Engineer: The target is the sulfur carrier protein ThiS from Verrucomicrobiae: MQVTVNGTPTQFSGTSSTVAALLDFLGLAGKPVVVELNQRALFPRELASTPLAEGDVLELVQITAGG

The starting design is an antibody Fv: VH: EVQLVQSGAEVKKPGSSVKVSCKASGGIFIYYDSSWVRQAPGQGLEWMGGIIPILEIINYAQKFQGRVTITADESTSTAYMELSSLRSEDTAVYYCARIYIMDDPEIPPEVSWGQGTLVTVSS VL: NFMLTQPHSVSESPGKTVTISCTRSSGSISSNYVYWYQQRPGSAPTTVIYRDSNRPSGVPDRFSGSIDSSSNSASLTISGLKTEDEADYYCQSSEDNKFIWVFGGGTKLTVL

Predicted structure:
């Protein structure tokens, strides 16, 4: 499937089509990242249960300690 | 503009607990590191811990591990700090402080401070 | 993980310039942003510098922050000292790649 990540079209093929699987695919699993899926912020507890769909738009913000 | 309003001063006996609140007005609460900092009379600032709701992160300073509990109520934009097993050396002003953690040029990552809450522990 | 060391006190005359140092004991001062807080007696701290060198709205441009990687330190410089600048000043940083705050010991500025 194709999604947009930070404005860049991204082809994703994982073992599941969840947001958590996409983060693992991008090498971001376990990092302090805020995910916005179609302009809705997701808590970490929602990542494994939130499905991705073709054409979904994600904004990923990696957070640095101290601002 | 973000304003942080803390609960009022408390007088406590040794061995008891205190819970201080910090209500934020302004900003989206889950996007902030809400931290607690204390200051004993004549002493410097001491970080106790913090909570970052959008990341589901709660951190405690090692000195307070096991005695401090930090929570948040997103629906009321309120952070809480509870300190248990109080001693006389816990007499201090307790501040909440917060910083925006997202990268937004319209929201400078300045630290905002509450007015402070005096907690006096005496027998 | 590390300590931030500040001088206990500094003093200077009105109209002059003072610099308050903040030295990191281990790791690089440049690994995380440094913040500076002013605290007048009986009041809560207020931010005077964020992210090393930026001033919040309302903070006079006579307050400046800088980083010196060679001495592994940050500095707060206050030019054109006024009697209202008499306060305690704290630097603060964070542990690398963590959301753990570290304060310096504080510096009492006296304006004589």
């Amino acid at each position: 499937m194709q999604v947009t990540v930070n404005g860049t079209p991204t082809q994703f093929s994982g073992t599941s089509s969840t947001v958590a699987a996409l983060l693992d695919f991008l090498g971001l699993a376990g990092k302090p990242v805020v995910v916005e899926l179609n302009q809705r912020a997701l808590f970490p507890r929602e990542l494994a249960s939130t499905p991705l769909a073709e054409g979904d738009v994600l904004e990923l913000v990696q957070i640095t300690a101290g601002g | 503009e973000v304003q942080l309003v803390q609960s009022g001063a408390e007088v406590k006996k040794p061995g008891s607990s205190v819970k201080v609140s910090c209500k934020a007005s302004g900003g989206i609460f889950i996007y902030y590191d809400s931290s607690w900092v204390r200051q004993a009379p004549g002493q410097g600032l001491e970080w106790m811990g913090g909570i970052i709701p959008i990341l589901e992160i709660i951190n405690y300073a090692q000195k307070f591990q096991g005695r401090v509990t930090i929570t948040a109520d997103e629906s009321t934009s309120t952070a809480y700090m509870e300190l248990s097993s109080l001693r006389s050396e816990d007499t201090a002003v307790y501040y909440c402080a917060r910083i925006y953690i997202m990268d937004d040029p319209e929201i400078p990552p300045e630290v905002s401070w509450g007015q402070g809450t005096l907690v006096t522990v005496s027998s | 993980n590390f300590m931030l060391t500040q001088p206990h006190s500094v003093s200077e005359s009105p109209g002059k310039t003072v610099t308050i140092s903040c030295t990191r004991s281990s790791g690089s001062i440049s690994s995380n942003y440094v913040y500076w807080y002013q605290q007048r007696p009986g009041s809560a701290p207020t931010t005077v510098i964020y992210r090393d060198s930026n001033r919040p709205s309302g903070v006079p441009d006579r307050f400046s922050g800088s980083i010196d990687s060679s001495s592994n330190s940050a500095s707060l410089t206050i030019s054109g000292l006024k009697t209202e600048d008499e306060a305690d000043y704290y630097c603060q940083s964070s542990e690398d790649n963590k959301f753990i705050w570290v304060f310096g010991g504080g510096t009492k500025l006296t304006v004589l």

How does it sit?

Analyst: The structures and outcomes here are a model's predictions, unverified by measurement. Numbering is sequential along each chain.

Heavy-chain Ile54, Leu55, Ile101 and Met102 cover a hydrophobic patch formed by target Pro32, Val34, Phe43, Val61 and Ile63. Heavy-chain Glu56 forms a salt bridge with target Arg45 and hydrogen-bonds to its backbone. The light chain holds the target's tail, Ala65 to Gly67, with light-chain Phe99 spanning patch and tail.

Engineer: Estimate whether heavy-chain D103N improves, impairs or maintains binding.

Analyst: It likely maintains binding. Asp103 has no stable contact, and the neutral asparagine only grazes target Val61, so the charge seems unimportant. The starting design remains the current lead.

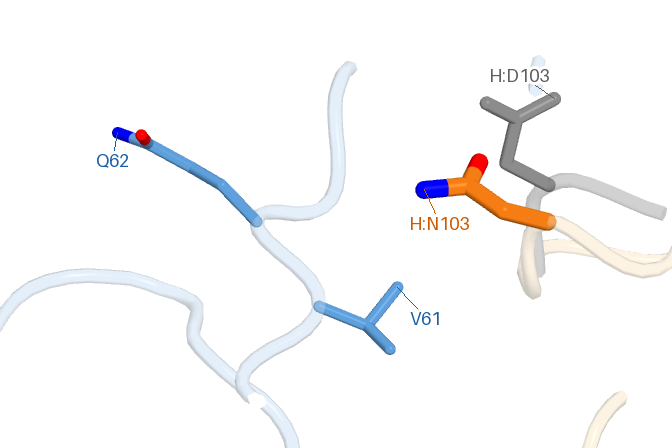
Heavy-chain D103N near target Val61 and Gln62, with the old side chain gray, the new one orange and target residues blue. The close-ups each come from a single predicted structure, whose polar contacts are dashed; the description keeps to bonds found in a majority of the models.

Engineer: Say what heavy-chain L55E does to the interaction.

Analyst: It is predicted to loosen it. Leucine nestles against target Pro32, Val34 and Ile63, while glutamate keeps only Ile63, and light-chain contacts with target Pro32 and Ala65 suffer too. A carboxylate is probably costly to bury on this nonpolar surface.

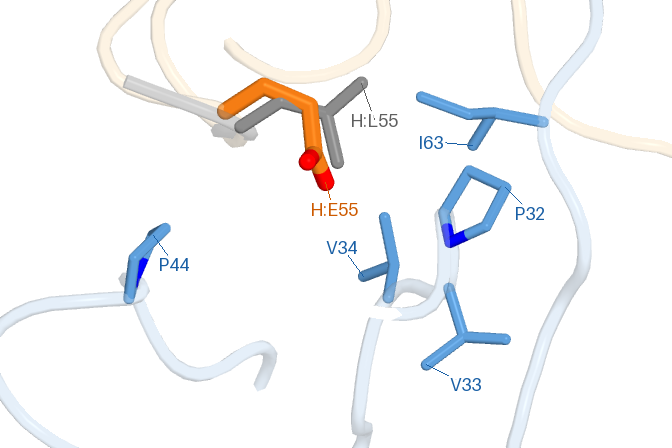
Heavy-chain L55E with target Pro32, Val34 and Ile63.

Engineer: Were the binder to carry heavy-chain I30D + light-chain Y35W, how would it fare?

Analyst: Likely worse than the current lead. Ile30 rests on target Phe43, and Tyr35 hydrogen-bonds to the backbone of target Gly66. The variant cannot be placed reliably; losing either the greasy side chain or the hydroxyl could be responsible.

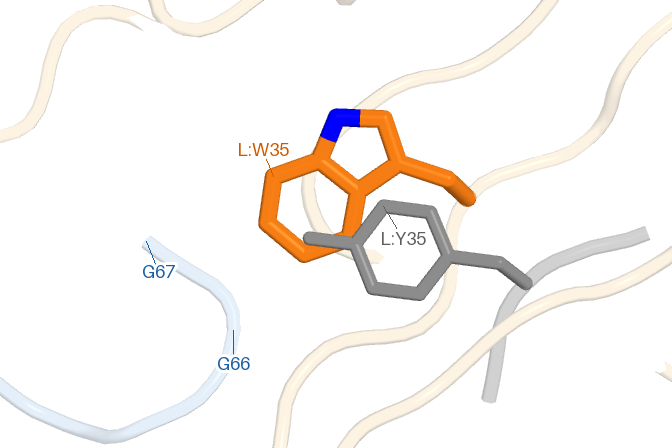
Light-chain Y35W with target Gly66 and Gly67.

Engineer: Does heavy-chain M102S + light-chain Y33Q improve, impair or maintain binding?

Analyst: The prediction is impaired binding. Met102 covers target Val34 and Val61, and Tyr33 lies against target Gly67. Smaller polar replacements plausibly give up that packing, but the variant's position is uncertain and neither edit is isolated.

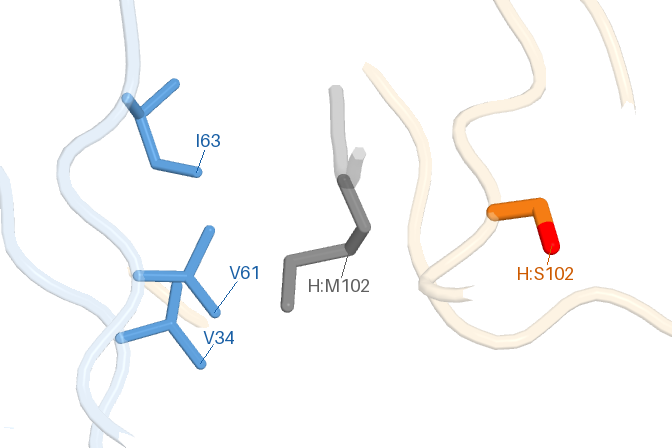
Heavy-chain M102S laid onto the current lead's pose, with target Val34, Val61 and Ile63.

Engineer: What does light-chain S30G + N32S + F99P do to the interaction?

Analyst: It is expected to weaken it. Phe99 reaches target Pro32, Ile63 and Ala65, whereas proline reaches only Ala65. Light-chain position 32 loses a faint touch on Ala65, and position 30 stays out of contact. Heavy-chain contacts shift too, with some gained but Glu56's backbone bond to target Arg45 lost. The missing ring is a plausible, unproven cause.

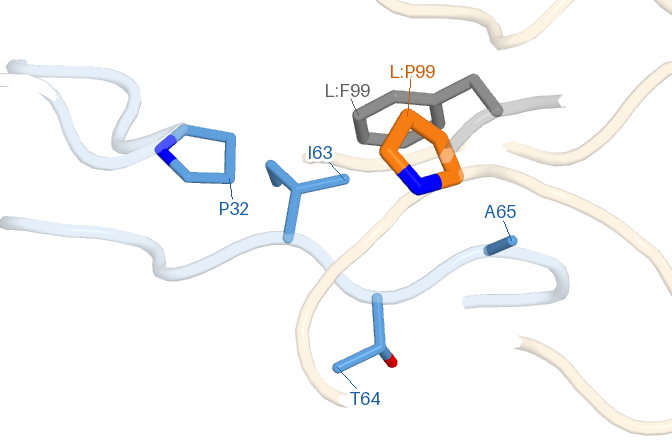
Light-chain F99P with target Pro32, Ile63 and Ala65.

Engineer: How would heavy-chain Y31K + light-chain K98Y fare against the current lead?

Analyst: Likely worse. Position 31 trades packing on target Ala41 for a salt bridge with target Glu36, and position 98 loses its slight touch on target Ala65. A new charge pair need not repay lost packing, since both charges must shed water.

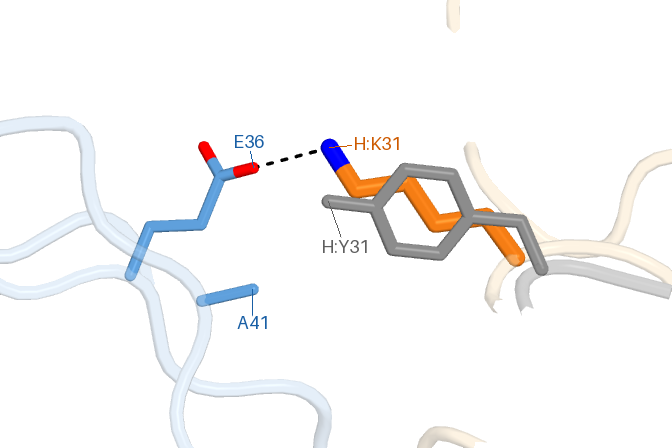
Heavy-chain Y31K with target Glu36 and Ala41.

Engineer: Estimate the effect of heavy-chain I54W + E56K + M102I.

Analyst: Predicted binding is severely impaired, and no dependable pose emerges. Lysine would put a positive charge by target Arg45, where Glu56 forms its salt bridge. Tryptophan may crowd Ile54's place on target Val34 and Phe43, and branched isoleucine may lack methionine's reach to Val61. Their shares cannot be separated.

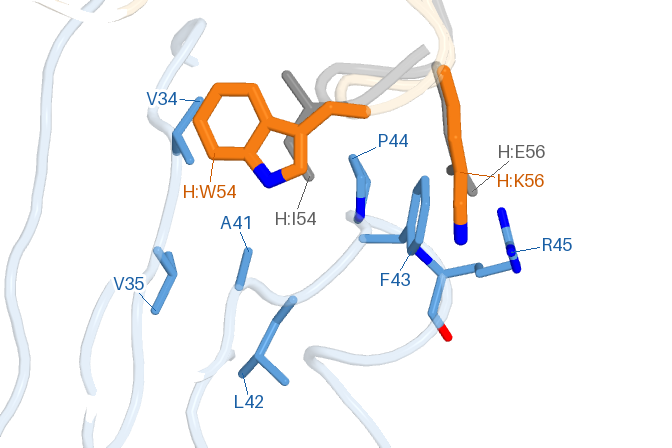
Heavy-chain I54W + E56K laid onto the current lead's pose, with target Val34, Phe43 and Arg45.

Engineer: Say what heavy-chain D104P + I107V + light-chain F99P does.

Analyst: It likely loosens the interaction, leaving the pose unresolved. Neither heavy-chain residue has a lasting contact beforehand. Proline again removes the ring from target Pro32 and Ile63, though the heavy-chain edits could also reshape their loop.

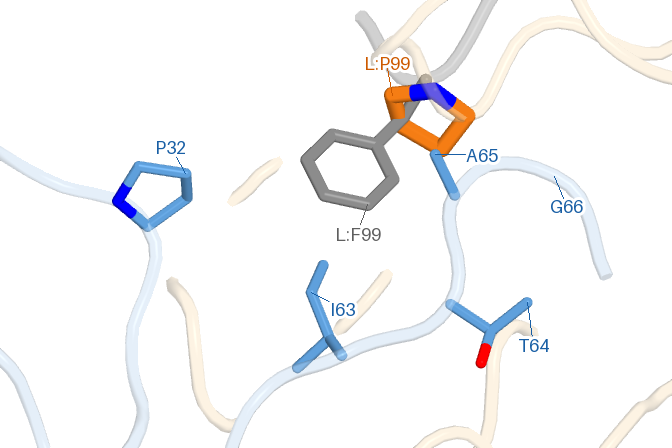
Light-chain F99P with target Pro32 and Ile63 through Gly66.

Engineer: Were it to carry heavy-chain Y31D + light-chain F99Y, how would it fare?

Analyst: Likely far worse than the current lead. Aspartate removes the ring on target Ala41 and might repel target Glu36, while tyrosine brings a hydroxyl toward the nonpolar patch. Without a trustworthy pose, both explanations are conjecture.

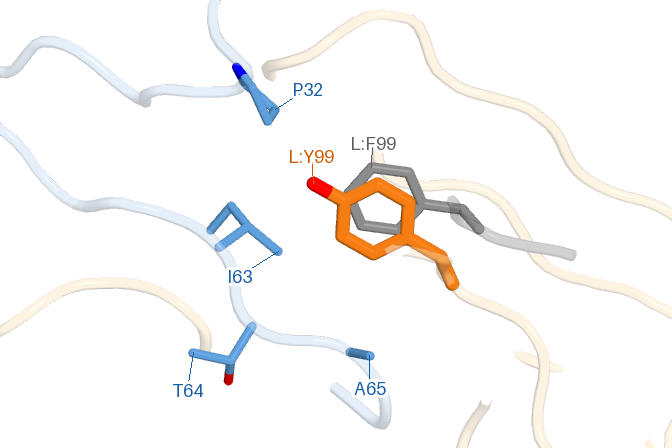
Light-chain F99Y with target Pro32, Ile63 and Ala65.

Engineer: Does light-chain R51W improve, impair or maintain binding?

Analyst: It likely maintains it. Arginine's hydrogen bond to the backbone of target Gly67 gives way to a glancing contact, suggesting that bond is dispensable here. The starting design is still the current lead.

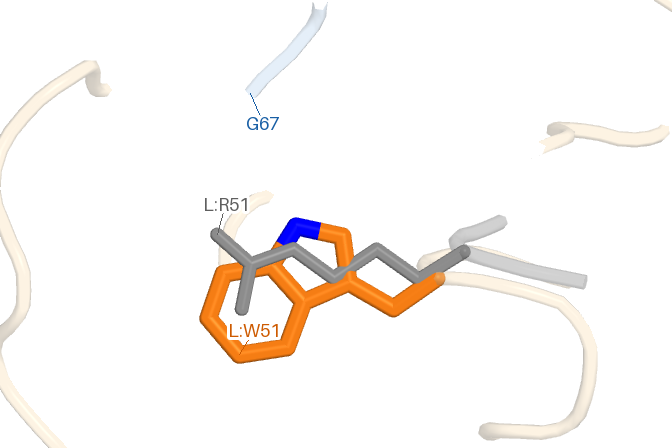
Light-chain R51W with target Gly67.

Engineer: What does heavy-chain I107Y do to the interaction?

Analyst: It is predicted to tighten it, and this becomes the current lead. Neither side chain steadily touches the target, and heavy-chain Tyr31 loses its packing on target Ala41, so the contacts do not explain the gain.

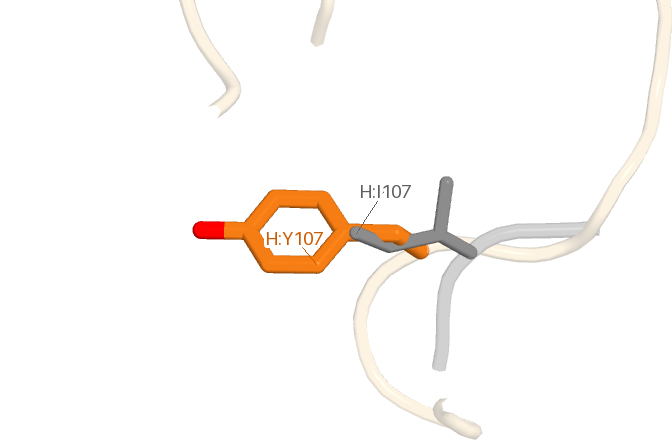
Heavy-chain I107Y, with no target residue close enough to draw.

Engineer: How would adding heavy-chain I99K + light-chain E95Q fare?

Analyst: Likely far better, and both edits join the current lead. Lys99 brushes target Gly67, where isoleucine has no steady contact. Light-chain Asn32 gains packing on target Gly66, and light-chain Tyr35 bonds to Gly67's backbone, while light-chain positions 94 and 95 let go of target Ala65. Gly67 ends the chain, so adding a positive charge and removing a negative one may suit its carboxylate. The credit belongs to the pair.

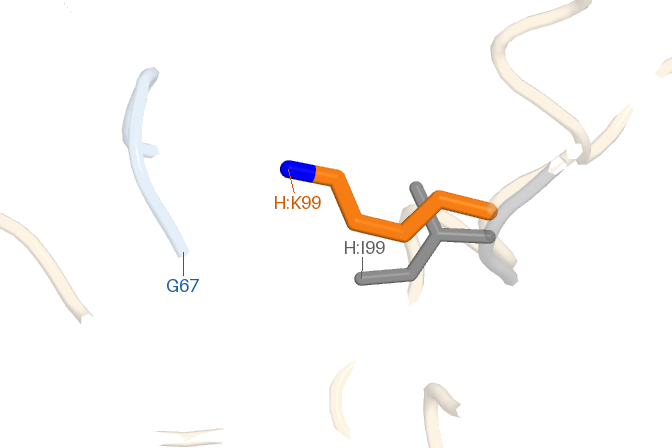
Heavy-chain I99K with target Gly67.

Engineer: Estimate how light-chain F99M affects binding.

Analyst: It likely impairs it greatly. Methionine keeps target Ile63 but loses Pro32 and Ala65. This step isolates the position and suggests that hydrophobicity alone is insufficient: the broad, rigid ring seems to matter.

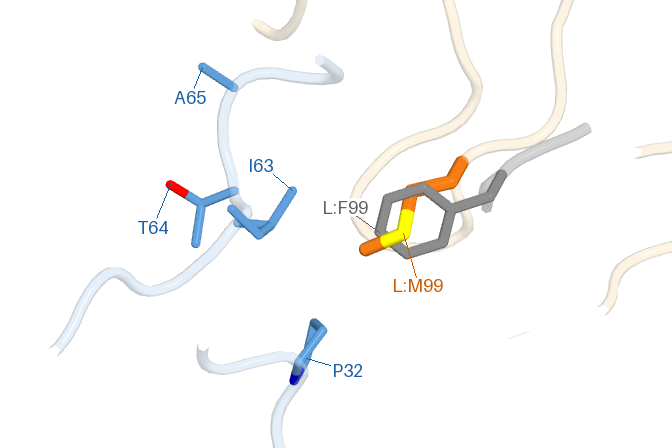
Light-chain F99M with target Pro32, Ile63 and Ala65.

Engineer: Say what heavy-chain D103G + V111T + light-chain S94Y does.

Analyst: The modelled interaction loosens sharply. Ser94 skims target Gly66, whereas Tyr94 lies against target Ala65. Light-chain Tyr33's backbone hydrogen bond moves from Gly66 to Ala65, and light-chain Asn32 loses Gly66. The heavy-chain positions make no steady contact, but might alter the loop's shape. The current lead stays.

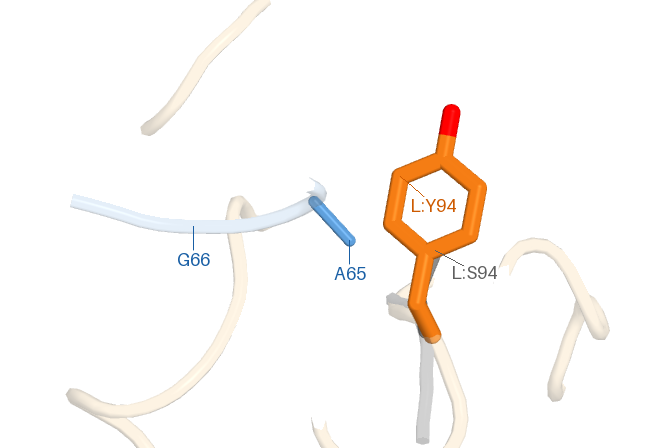
Light-chain S94Y with target Ala65 and Gly66.

Engineer: Were the binder to carry heavy-chain S34F + light-chain P56A + S94Y, how would it fare?

Analyst: Likely better than the current lead, and all are kept. Here Tyr94 presses against target Gly66 and Gly67. Heavy-chain Lys99 gains a hydrogen bond to Gly67's backbone, light-chain Lys98 pairs backbone to backbone with Gly66, and heavy-chain Tyr31 regains target Ala41. The other edited positions have no steady contact before or after. Since S94Y appears in both a loss and a gain, its companion edits evidently matter.

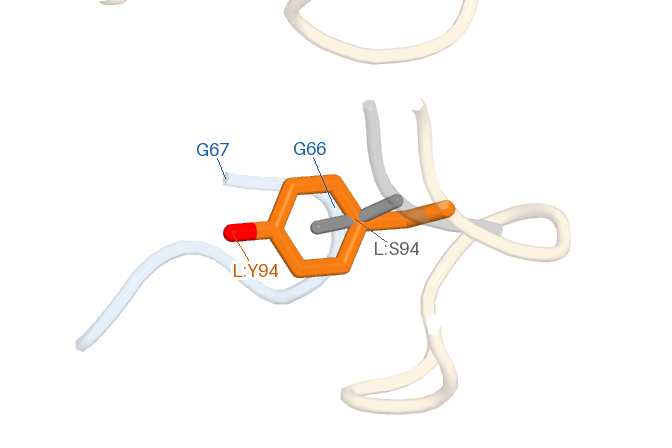
Light-chain S94Y with target Gly66 and Gly67.

Engineer: Which design is best overall?

Analyst: The one carrying heavy-chain S34F + I99K + I107Y and light-chain P56A + S94Y + E95Q. It has a confidently modelled interface and is predicted to bind far better than the start: VH: EVQLVQSGAEVKKPGSSVKVSCKASGGIFIYYDFSWVRQAPGQGLEWMGGIIPILEIINYAQKFQGRVTITADESTSTAYMELSSLRSEDTAVYYCARKYIMDDPEYPPEVSWGQGTLVTVSS VL: NFMLTQPHSVSESPGKTVTISCTRSSGSISSNYVYWYQQRPGSAPTTVIYRDSNRASGVPDRFSGSIDSSSNSASLTISGLKTEDEADYYCQSYQDNKFIWVFGGGTKLTVL

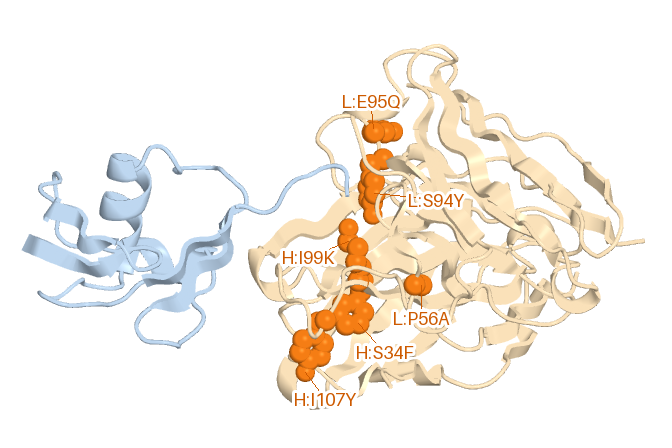
The whole final complex, with the target pale blue, the binder pale orange and side chains that differ from the start as orange spheres.

Engineer: What does this target want from a binder?

Analyst: The predictions favor nonpolar side chains over its hydrophobic patch, most clearly leucine at heavy-chain 55 and phenylalanine at light-chain 99. They also favor keeping heavy-chain Ile30, Tyr31, Ile54 and Met102 for packing, and acidic Glu56 opposite target Arg45, though that evidence comes from combined edits.

Around the tail, whose glycines offer only backbone, they favor hydrogen-bond donors and aromatic walls: heavy-chain Lys99 and light-chain Tyr33, Tyr35 and, with suitable companions, Tyr94, alongside neutral Gln95. Heavy-chain Tyr107 helps without steady contact, while heavy-chain 103 and light-chain 51 each tolerate a substitution. The predictions argue against putting charge on the hydrophobic patch, facing target Arg45 with a positive residue, or replacing light-chain Phe99.